Substitutions in a minibinder against a nuclear transport factor 2 family protein

The target is a nuclear transport factor 2 family protein from Flavobacteriaceae.

Target sequence: MENEIKTVIETFVKAGEERNISAYKDILHTDFRVIANRYPTPDNTSILSAKQYTDLLSKKVIGGTKYNVIFKHIDIAEHSATVKAELKAENGGQLVTFLLVQNPENKWLIISDMATQTK

Starting binder sequence: SSPATRRREIIEDMEETIEGLAEALASDDEYDEDPVIAARKILARAQKKSGLAEVEAIFREFKILLNGFGR

This is the structural model for those sequences.
Amino acid sequence: MENEIKTVIETFVKAGEERNISAYKDILHTDFRVIANRYPTPDNTSILSAKQYTDLLSKKVIGGTKYNVIFKHIDIAEHSATVKAELKAENGGQLVTFLLVQNPENKWLIISDMATQTK
Amino acid sequence: SSPATRRREIIEDMEETIEGLAEALASDDEYDEDPVIAARKILARAQKKSGLAEVEAIFREFKILLNGFGR
């Protein structure tokens, strides 16, 4: 169970590096949202749908970064999970909170990601 | 390539990226235009600079803005 959750997160990160849009179909909940707080300025919160996020990847607005994933915390409560992971790259990183849900077929899907830039 | 060529390439890259950003965000009826406005302001600043080093510094700000969404 914990290993499946880690694999889903690692797939998410790898798909971003490769801009592999089809990989997201197996790991994102239909209602997936990216939350960017204090973005684009400190007085804003921006929220993207799964379609907006994958469109940004396909248009090469985002993506292409190789990250090393370091899991800081994994909390599993029956059919839901919270994961804090540090995504480290050569030019900085992000500290990301992922929320996951288990669907009726017992697949773990990411339903939210919220990140803070690190140096 | 020359500094002038590299400067022009950065500006063109920013312009193309902003078009992609606007198109991706407009794909949802609840389009949030604030990131596009912020990106266009950064582009405008870069367009006013003649030196490559200044444009490169602004381009780093531009990439930081985009990474707010990216993984």

All structures and outcomes here are computed from predictions of the binding interface, not measured.

The starting binder is the current lead. The first design puts serine in place of its Leu25, whose backbone in helix 1 hydrogen-bonds to target Gln52, and tyrosine in place of Gly68, which grazes target Ala36, Tyr39 and Gln117 from helix 3. It is a far poorer predicted binder. No reliable pose emerges; lost hydrophobic bulk at 25 or crowding at 68 could be responsible.

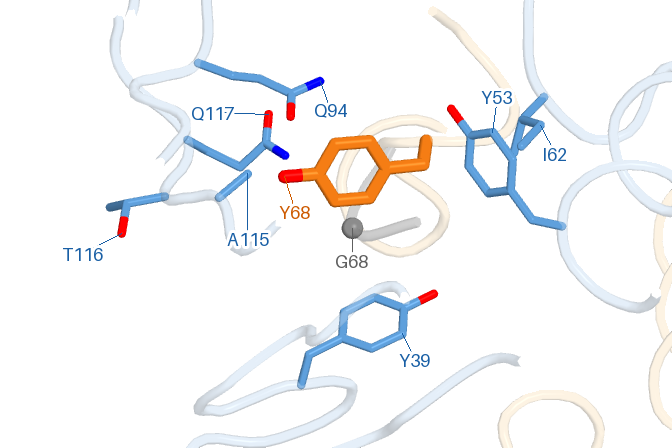
Tyrosine in place of Gly68, overlaid on the earlier pose near target Tyr39 and Gln117, with the old residue gray, the new orange and the target's blue. Each close-up shows one of several predicted models, with close polar atoms joined by dashes; a bond that most other predictions lack is treated as absent in the text.

Next comes tyrosine in place of Ala24, a helix 1 residue resting against target Asp55, Leu56 and Lys59. The prediction is about level, so the current lead stays. The binder shifts, with Tyr24 packing only on Leu56. Hydrogen bonds to target Ser49, Gln52 and Asp55 disappear, perhaps offset by new contacts with target Pro40, Asn44 and Lys60.

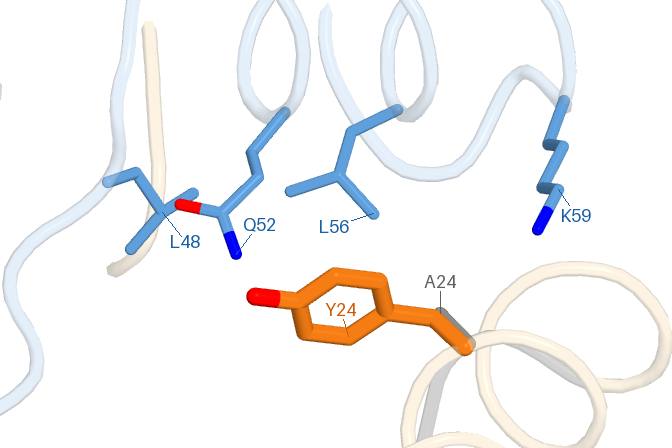
Tyrosine in place of Ala24 near target Leu56 and Lys59, with the old binder overlaid on the new pose.

Another design has histidine in place of loop residue Asp32, which brushes target Thr45 and Ser46, and methionine in place of the lightly engaged Gly68. It performs about the same in silico and is set aside. His32 finds no lasting partner, while Met68 lies against target Tyr39 and Gln117, so position 68 apparently has room for a flexible side chain.

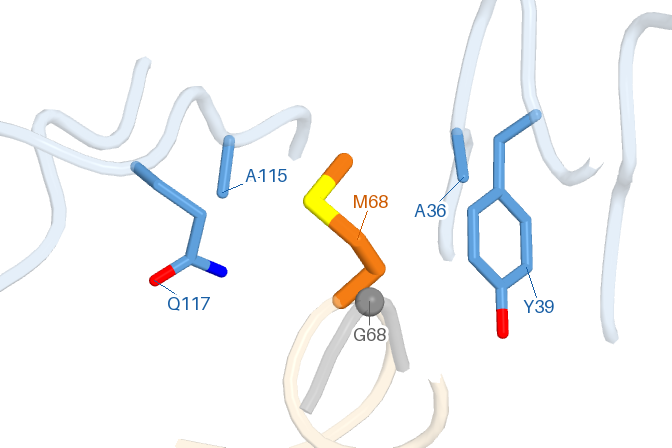
Methionine in place of Gly68, beside target Tyr39 and Gln117.

Glutamate in place of Ser27, which hydrogen-bonds to target Asp55 from helix 1, is paired with serine in place of Phe69, which covers target Ala36, Tyr39, Ser46, Leu48 and Leu56 from helix 3. The design comes out far behind in the prediction, with its placement uncertain. Glutamate may repel Asp55, and serine seems ill suited to a largely hydrophobic patch, but the effects cannot be separated.

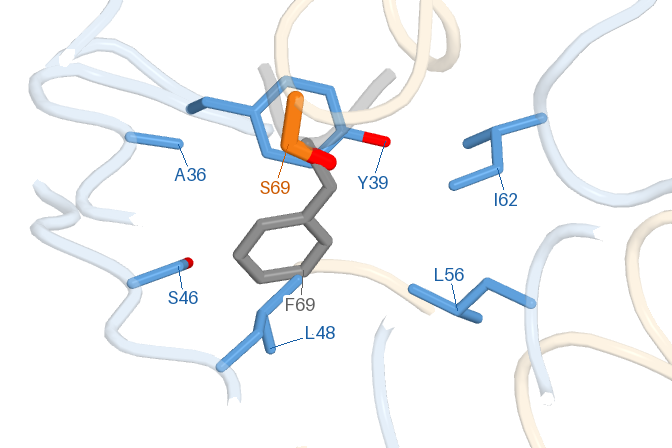
Serine in place of Phe69, among target Tyr39, Leu48 and Leu56.

In helix 1, arginine goes in place of Glu23, which forms a salt bridge with target Lys59, and leucine in place of Ala24, beside target Asp55, Leu56 and Lys59. This is expected to be a much weaker binder, and it has no dependable pose. Repulsion between arginine and Lys59 is plausible, especially as position 24 tolerates tyrosine, though leucine may contribute.

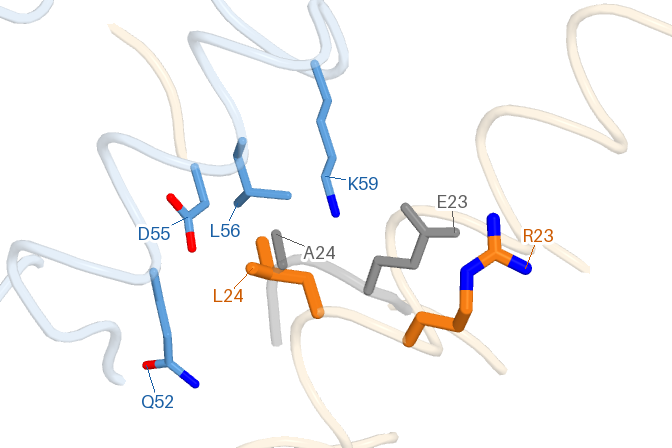
Arginine in place of Glu23 and leucine in place of Ala24, near target Asp55, Leu56 and Lys59.

The next design has glutamate in place of Leu66, a helix 3 residue leaning on target Val61. The substitution is predicted to diminish binding sharply. The binder cannot be placed with confidence, probably because a charge is costly to bury against valine.

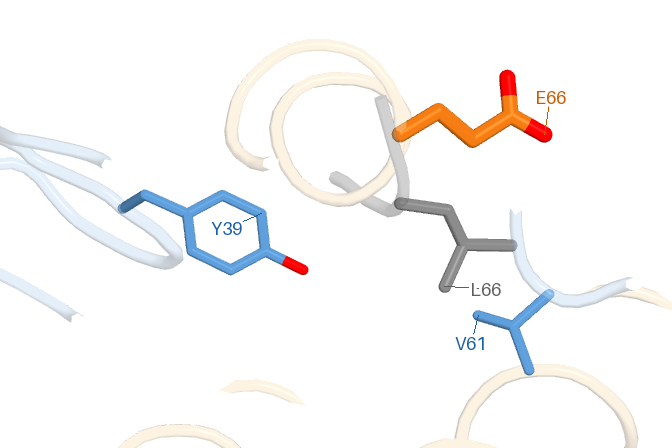
Glutamate in place of Leu66, near target Tyr39 and Val61.

Phenylalanine in place of Leu25 revisits the residue whose backbone bonds to target Gln52. The design underperforms in silico and lacks a trustworthy pose. A backbone bond does not explain a side-chain preference, but the rigid ring may fit less well than leucine.

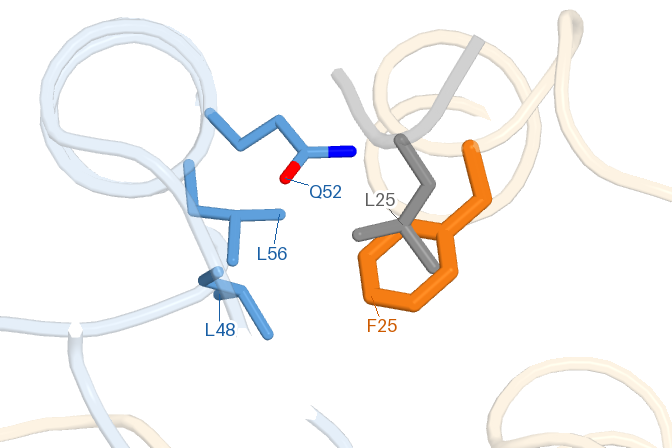
Phenylalanine in place of Leu25, near target Leu48, Gln52 and Leu56.

Glutamate in place of Leu25 brings a charge to the same spot by target Gln52. This is a far poorer predicted binder, again without a settled pose. The larger setback than with phenylalanine suggests that the position prefers a nonpolar side chain, perhaps because target Leu48 is nearby.

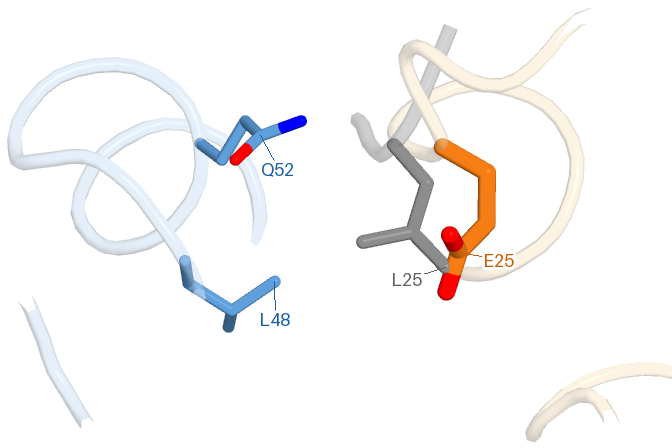
Glutamate in place of Leu25, near target Leu48 and Gln52.

Leucine in place of Phe69 changes the side chain spanning target Ala36, Tyr39, Ser46, Leu48 and Leu56. The design comes out far ahead in the prediction and becomes the current lead. Leu69 keeps only Tyr39, Leu48 and Leu56, so added contacts cannot explain the gain. A smaller hydrophobic group may simply sit there with less strain.

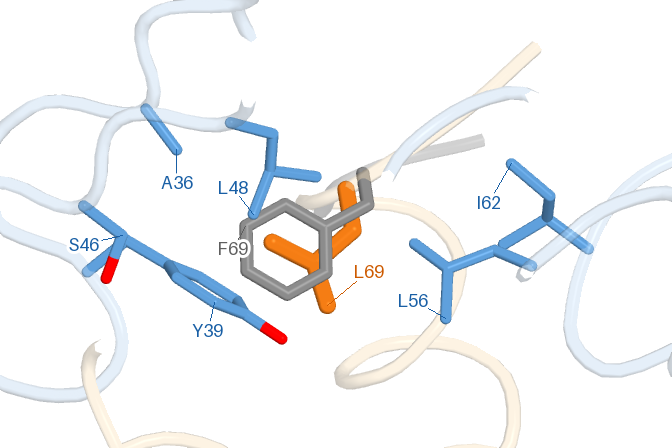
Leucine in place of Phe69, among target Ala36, Tyr39, Leu48 and Leu56.

With Leu69 carried forward, alanine goes in place of both Leu25, by target Gln52, and Arg71. That terminal arginine lies against target Phe12, Leu87 and Gln94, hydrogen-bonds to Gln94 and, through its backbone, Tyr53, and forms a salt bridge with Asp113. The design is expected to be a much weaker binder. Ala25 keeps the backbone bond, but Ala71 touches only target Tyr67. Losing the arginine's network probably matters, although trimming Leu25 may also cost something.

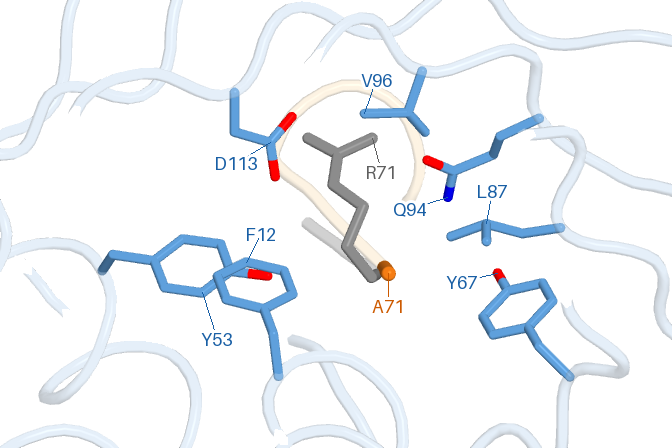
Alanine in place of Arg71, near target Phe12, Tyr67, Gln94 and Asp113.

In helix 3, glutamine in place of Asn67, whose backbone bonds to target Gln94 and Gln117, accompanies phenylalanine in place of Leu69, on target Tyr39, Leu48 and Leu56. The pair underperforms the current lead in silico. Gln67 loses the Gln94 bond, and Phe69 resumes its wider footprint. Given the earlier comparison at 69, the ring is a likely cause, leaving glutamine's effect unclear.

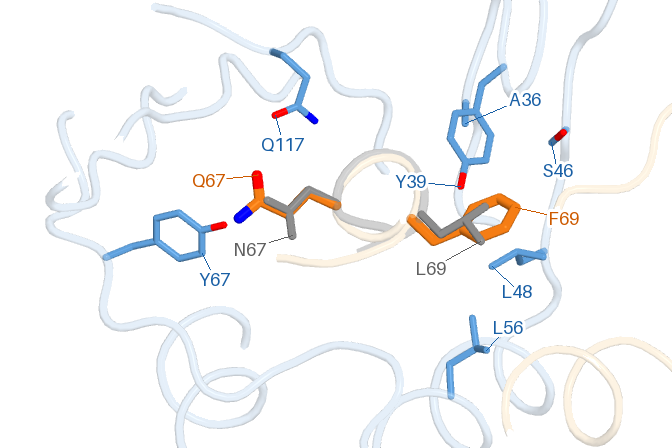
Glutamine in place of Asn67 and phenylalanine in place of Leu69, near target Tyr39, Leu48 and Gln117.

Phenylalanine in place of Ile64 alters a helix 3 position with no persistent target contact. The result is a poorer predicted binder. Phe64 packs against target Gln117 and bonds to it through the backbone, but binder Asp34 loses target Pro40 and Asn44, and binder Ala24 loses target Lys59. Those losses may outweigh the local gain.

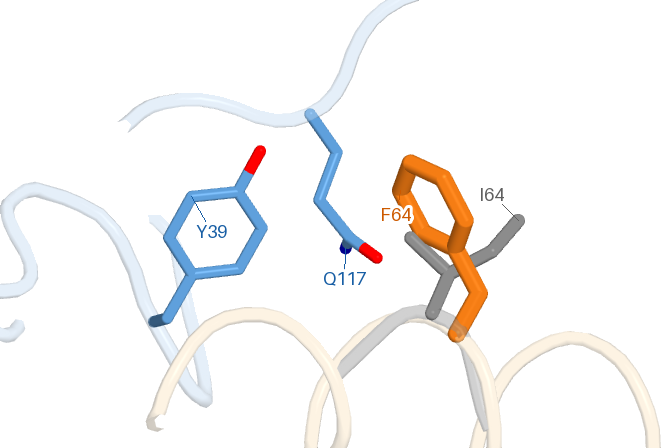
Phenylalanine in place of Ile64, near target Tyr39 and Gln117.

Next door, isoleucine goes in place of Leu65, which rests on target Tyr39 and Pro40 and bonds to Tyr39 through its backbone. The design comes out behind in the prediction. Ile65 holds Tyr39 but misses Pro40, possibly because branching nearer the backbone changes its reach and suits a helix less well.

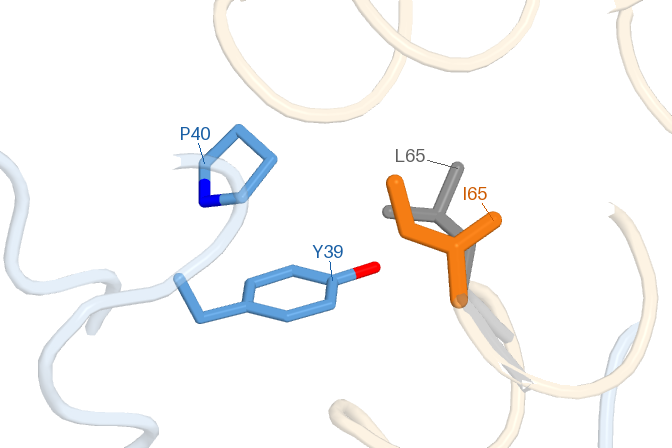
Isoleucine in place of Leu65, beside target Tyr39 and Pro40.

Tryptophan in place of Ser27, the partner of target Asp55, comes with isoleucine in place of Arg71, the partner of target Gln94 and Asp113. Together they are predicted to diminish binding. Trp27 lies on target Lys51 and Gln52, and Ile71 nestles among target Phe12, Val13, Tyr67, Leu87 and Gln94. This packing seemingly fails to repay the lost side-chain hydrogen bonds and salt bridge, along with binder Asp28's hold on target Ser49 and Gln52.

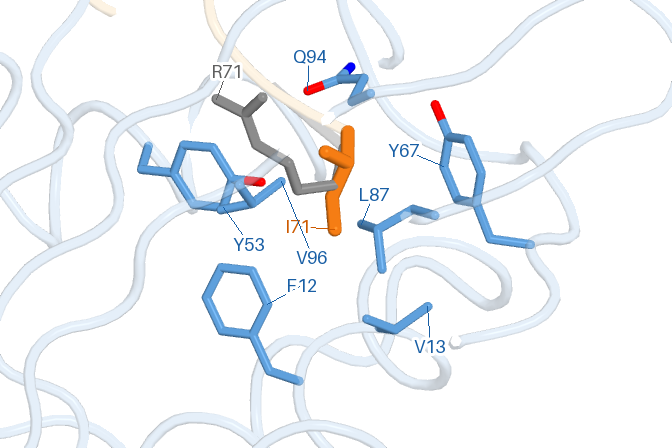
Isoleucine in place of Arg71, among target Phe12, Val13, Tyr67 and Leu87.

In helix 2, lysine goes in place of Asp34, which touches target Pro40 and hydrogen-bonds to Asn44. This design outperforms in silico and becomes the current lead. Lys34 packs against both residues, while binder Asp32 picks up a hydrogen bond to Asn44. Lysine's long hydrocarbon stem probably offers a better packing surface.

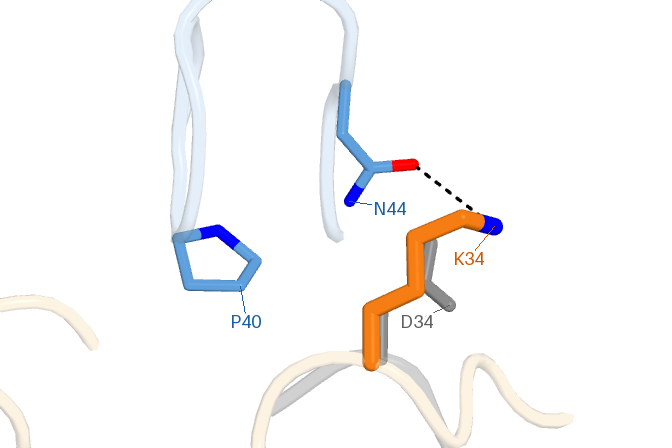
Lysine in place of Asp34, beside target Pro40 and Asn44.

On that background, asparagine goes in place of loop residue Glu30, which skims target Gln52, and phenylalanine in place of the unengaged Ile64. The combination is predicted to boost binding, and both substitutions join the current lead. Asn30 hydrogen-bonds to target Gln52 and the backbone of Ile47. Phe64 again engages target Gln117, while binder Asn67 loses its bond there. Since Phe64 alone fell behind earlier, Asn30's short amide may supply the gain, or Lys34 may change how the ring is tolerated; no design separates these possibilities.

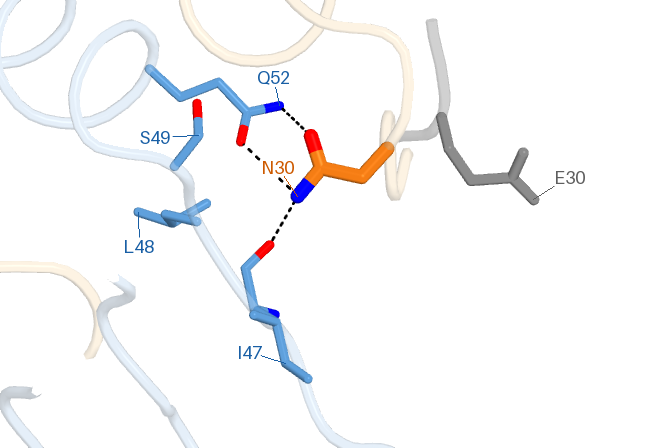
Asparagine in place of Glu30, near target Ile47 and Gln52.

Proline in place of Leu69 returns to the patch of target Tyr39, Leu48 and Leu56. It gives a far poorer predicted binder. Pro69 misses Leu56, and the backbone bonds from binder Leu65 to target Tyr39 and from binder Asn67 to target Gln94 vanish. Lacking an amide hydrogen, proline likely distorts the end of helix 3.

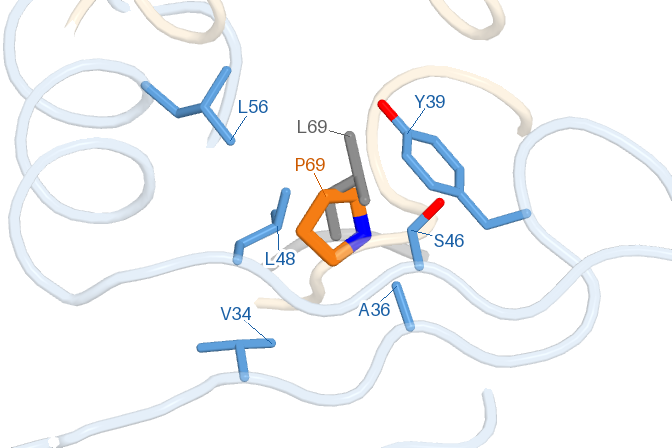
Proline in place of Leu69, near target Tyr39, Leu48 and Leu56.

The best design overall carries Asn30, Lys34, Phe64 and Leu69, and is a far better predicted binder than the start, with a confidently modelled interface.

Its sequence: SSPATRRREIIEDMEETIEGLAEALASDDNYDEKPVIAARKILARAQKKSGLAEVEAIFREFKFLLNGLGR

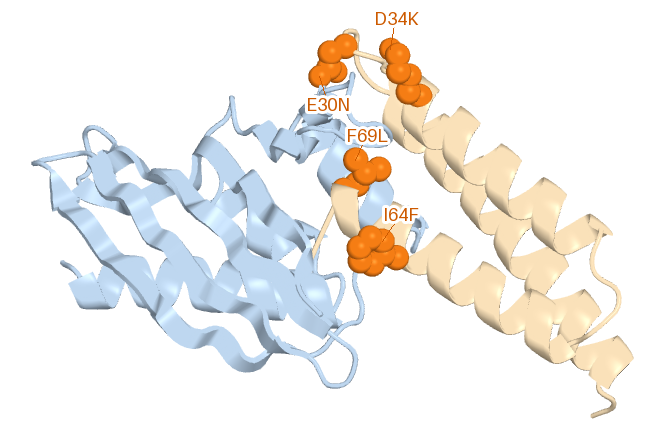
The whole complex, with the target pale blue, the binder pale orange and side chains that differ from the start as orange spheres.

Against this target, the predictions favor a binder anchored by its C-terminal end. The clearest preference is leucine at 69, over phenylalanine or proline, against target Tyr39, Leu48 and Leu56. Leucine is also favored at 65, on target Tyr39, and at 66, on target Val61. Arginine at 71 appears valuable for combining packing with a salt bridge to target Asp113, though that evidence comes from paired substitutions.

Elsewhere, the predictions favor leucine at 25 and lysine at 34, the latter along target Pro40 and Asn44. More tentatively, they favor glutamate at 23 facing target Lys59, serine at 27 facing target Asp55, and asparagine at 30 by target Ile47 and Gln52, accompanied by phenylalanine at 64. They argue against negative charge at 25 or 66, proline at the end of helix 3, and extra bulk that gains local packing at the expense of established contacts.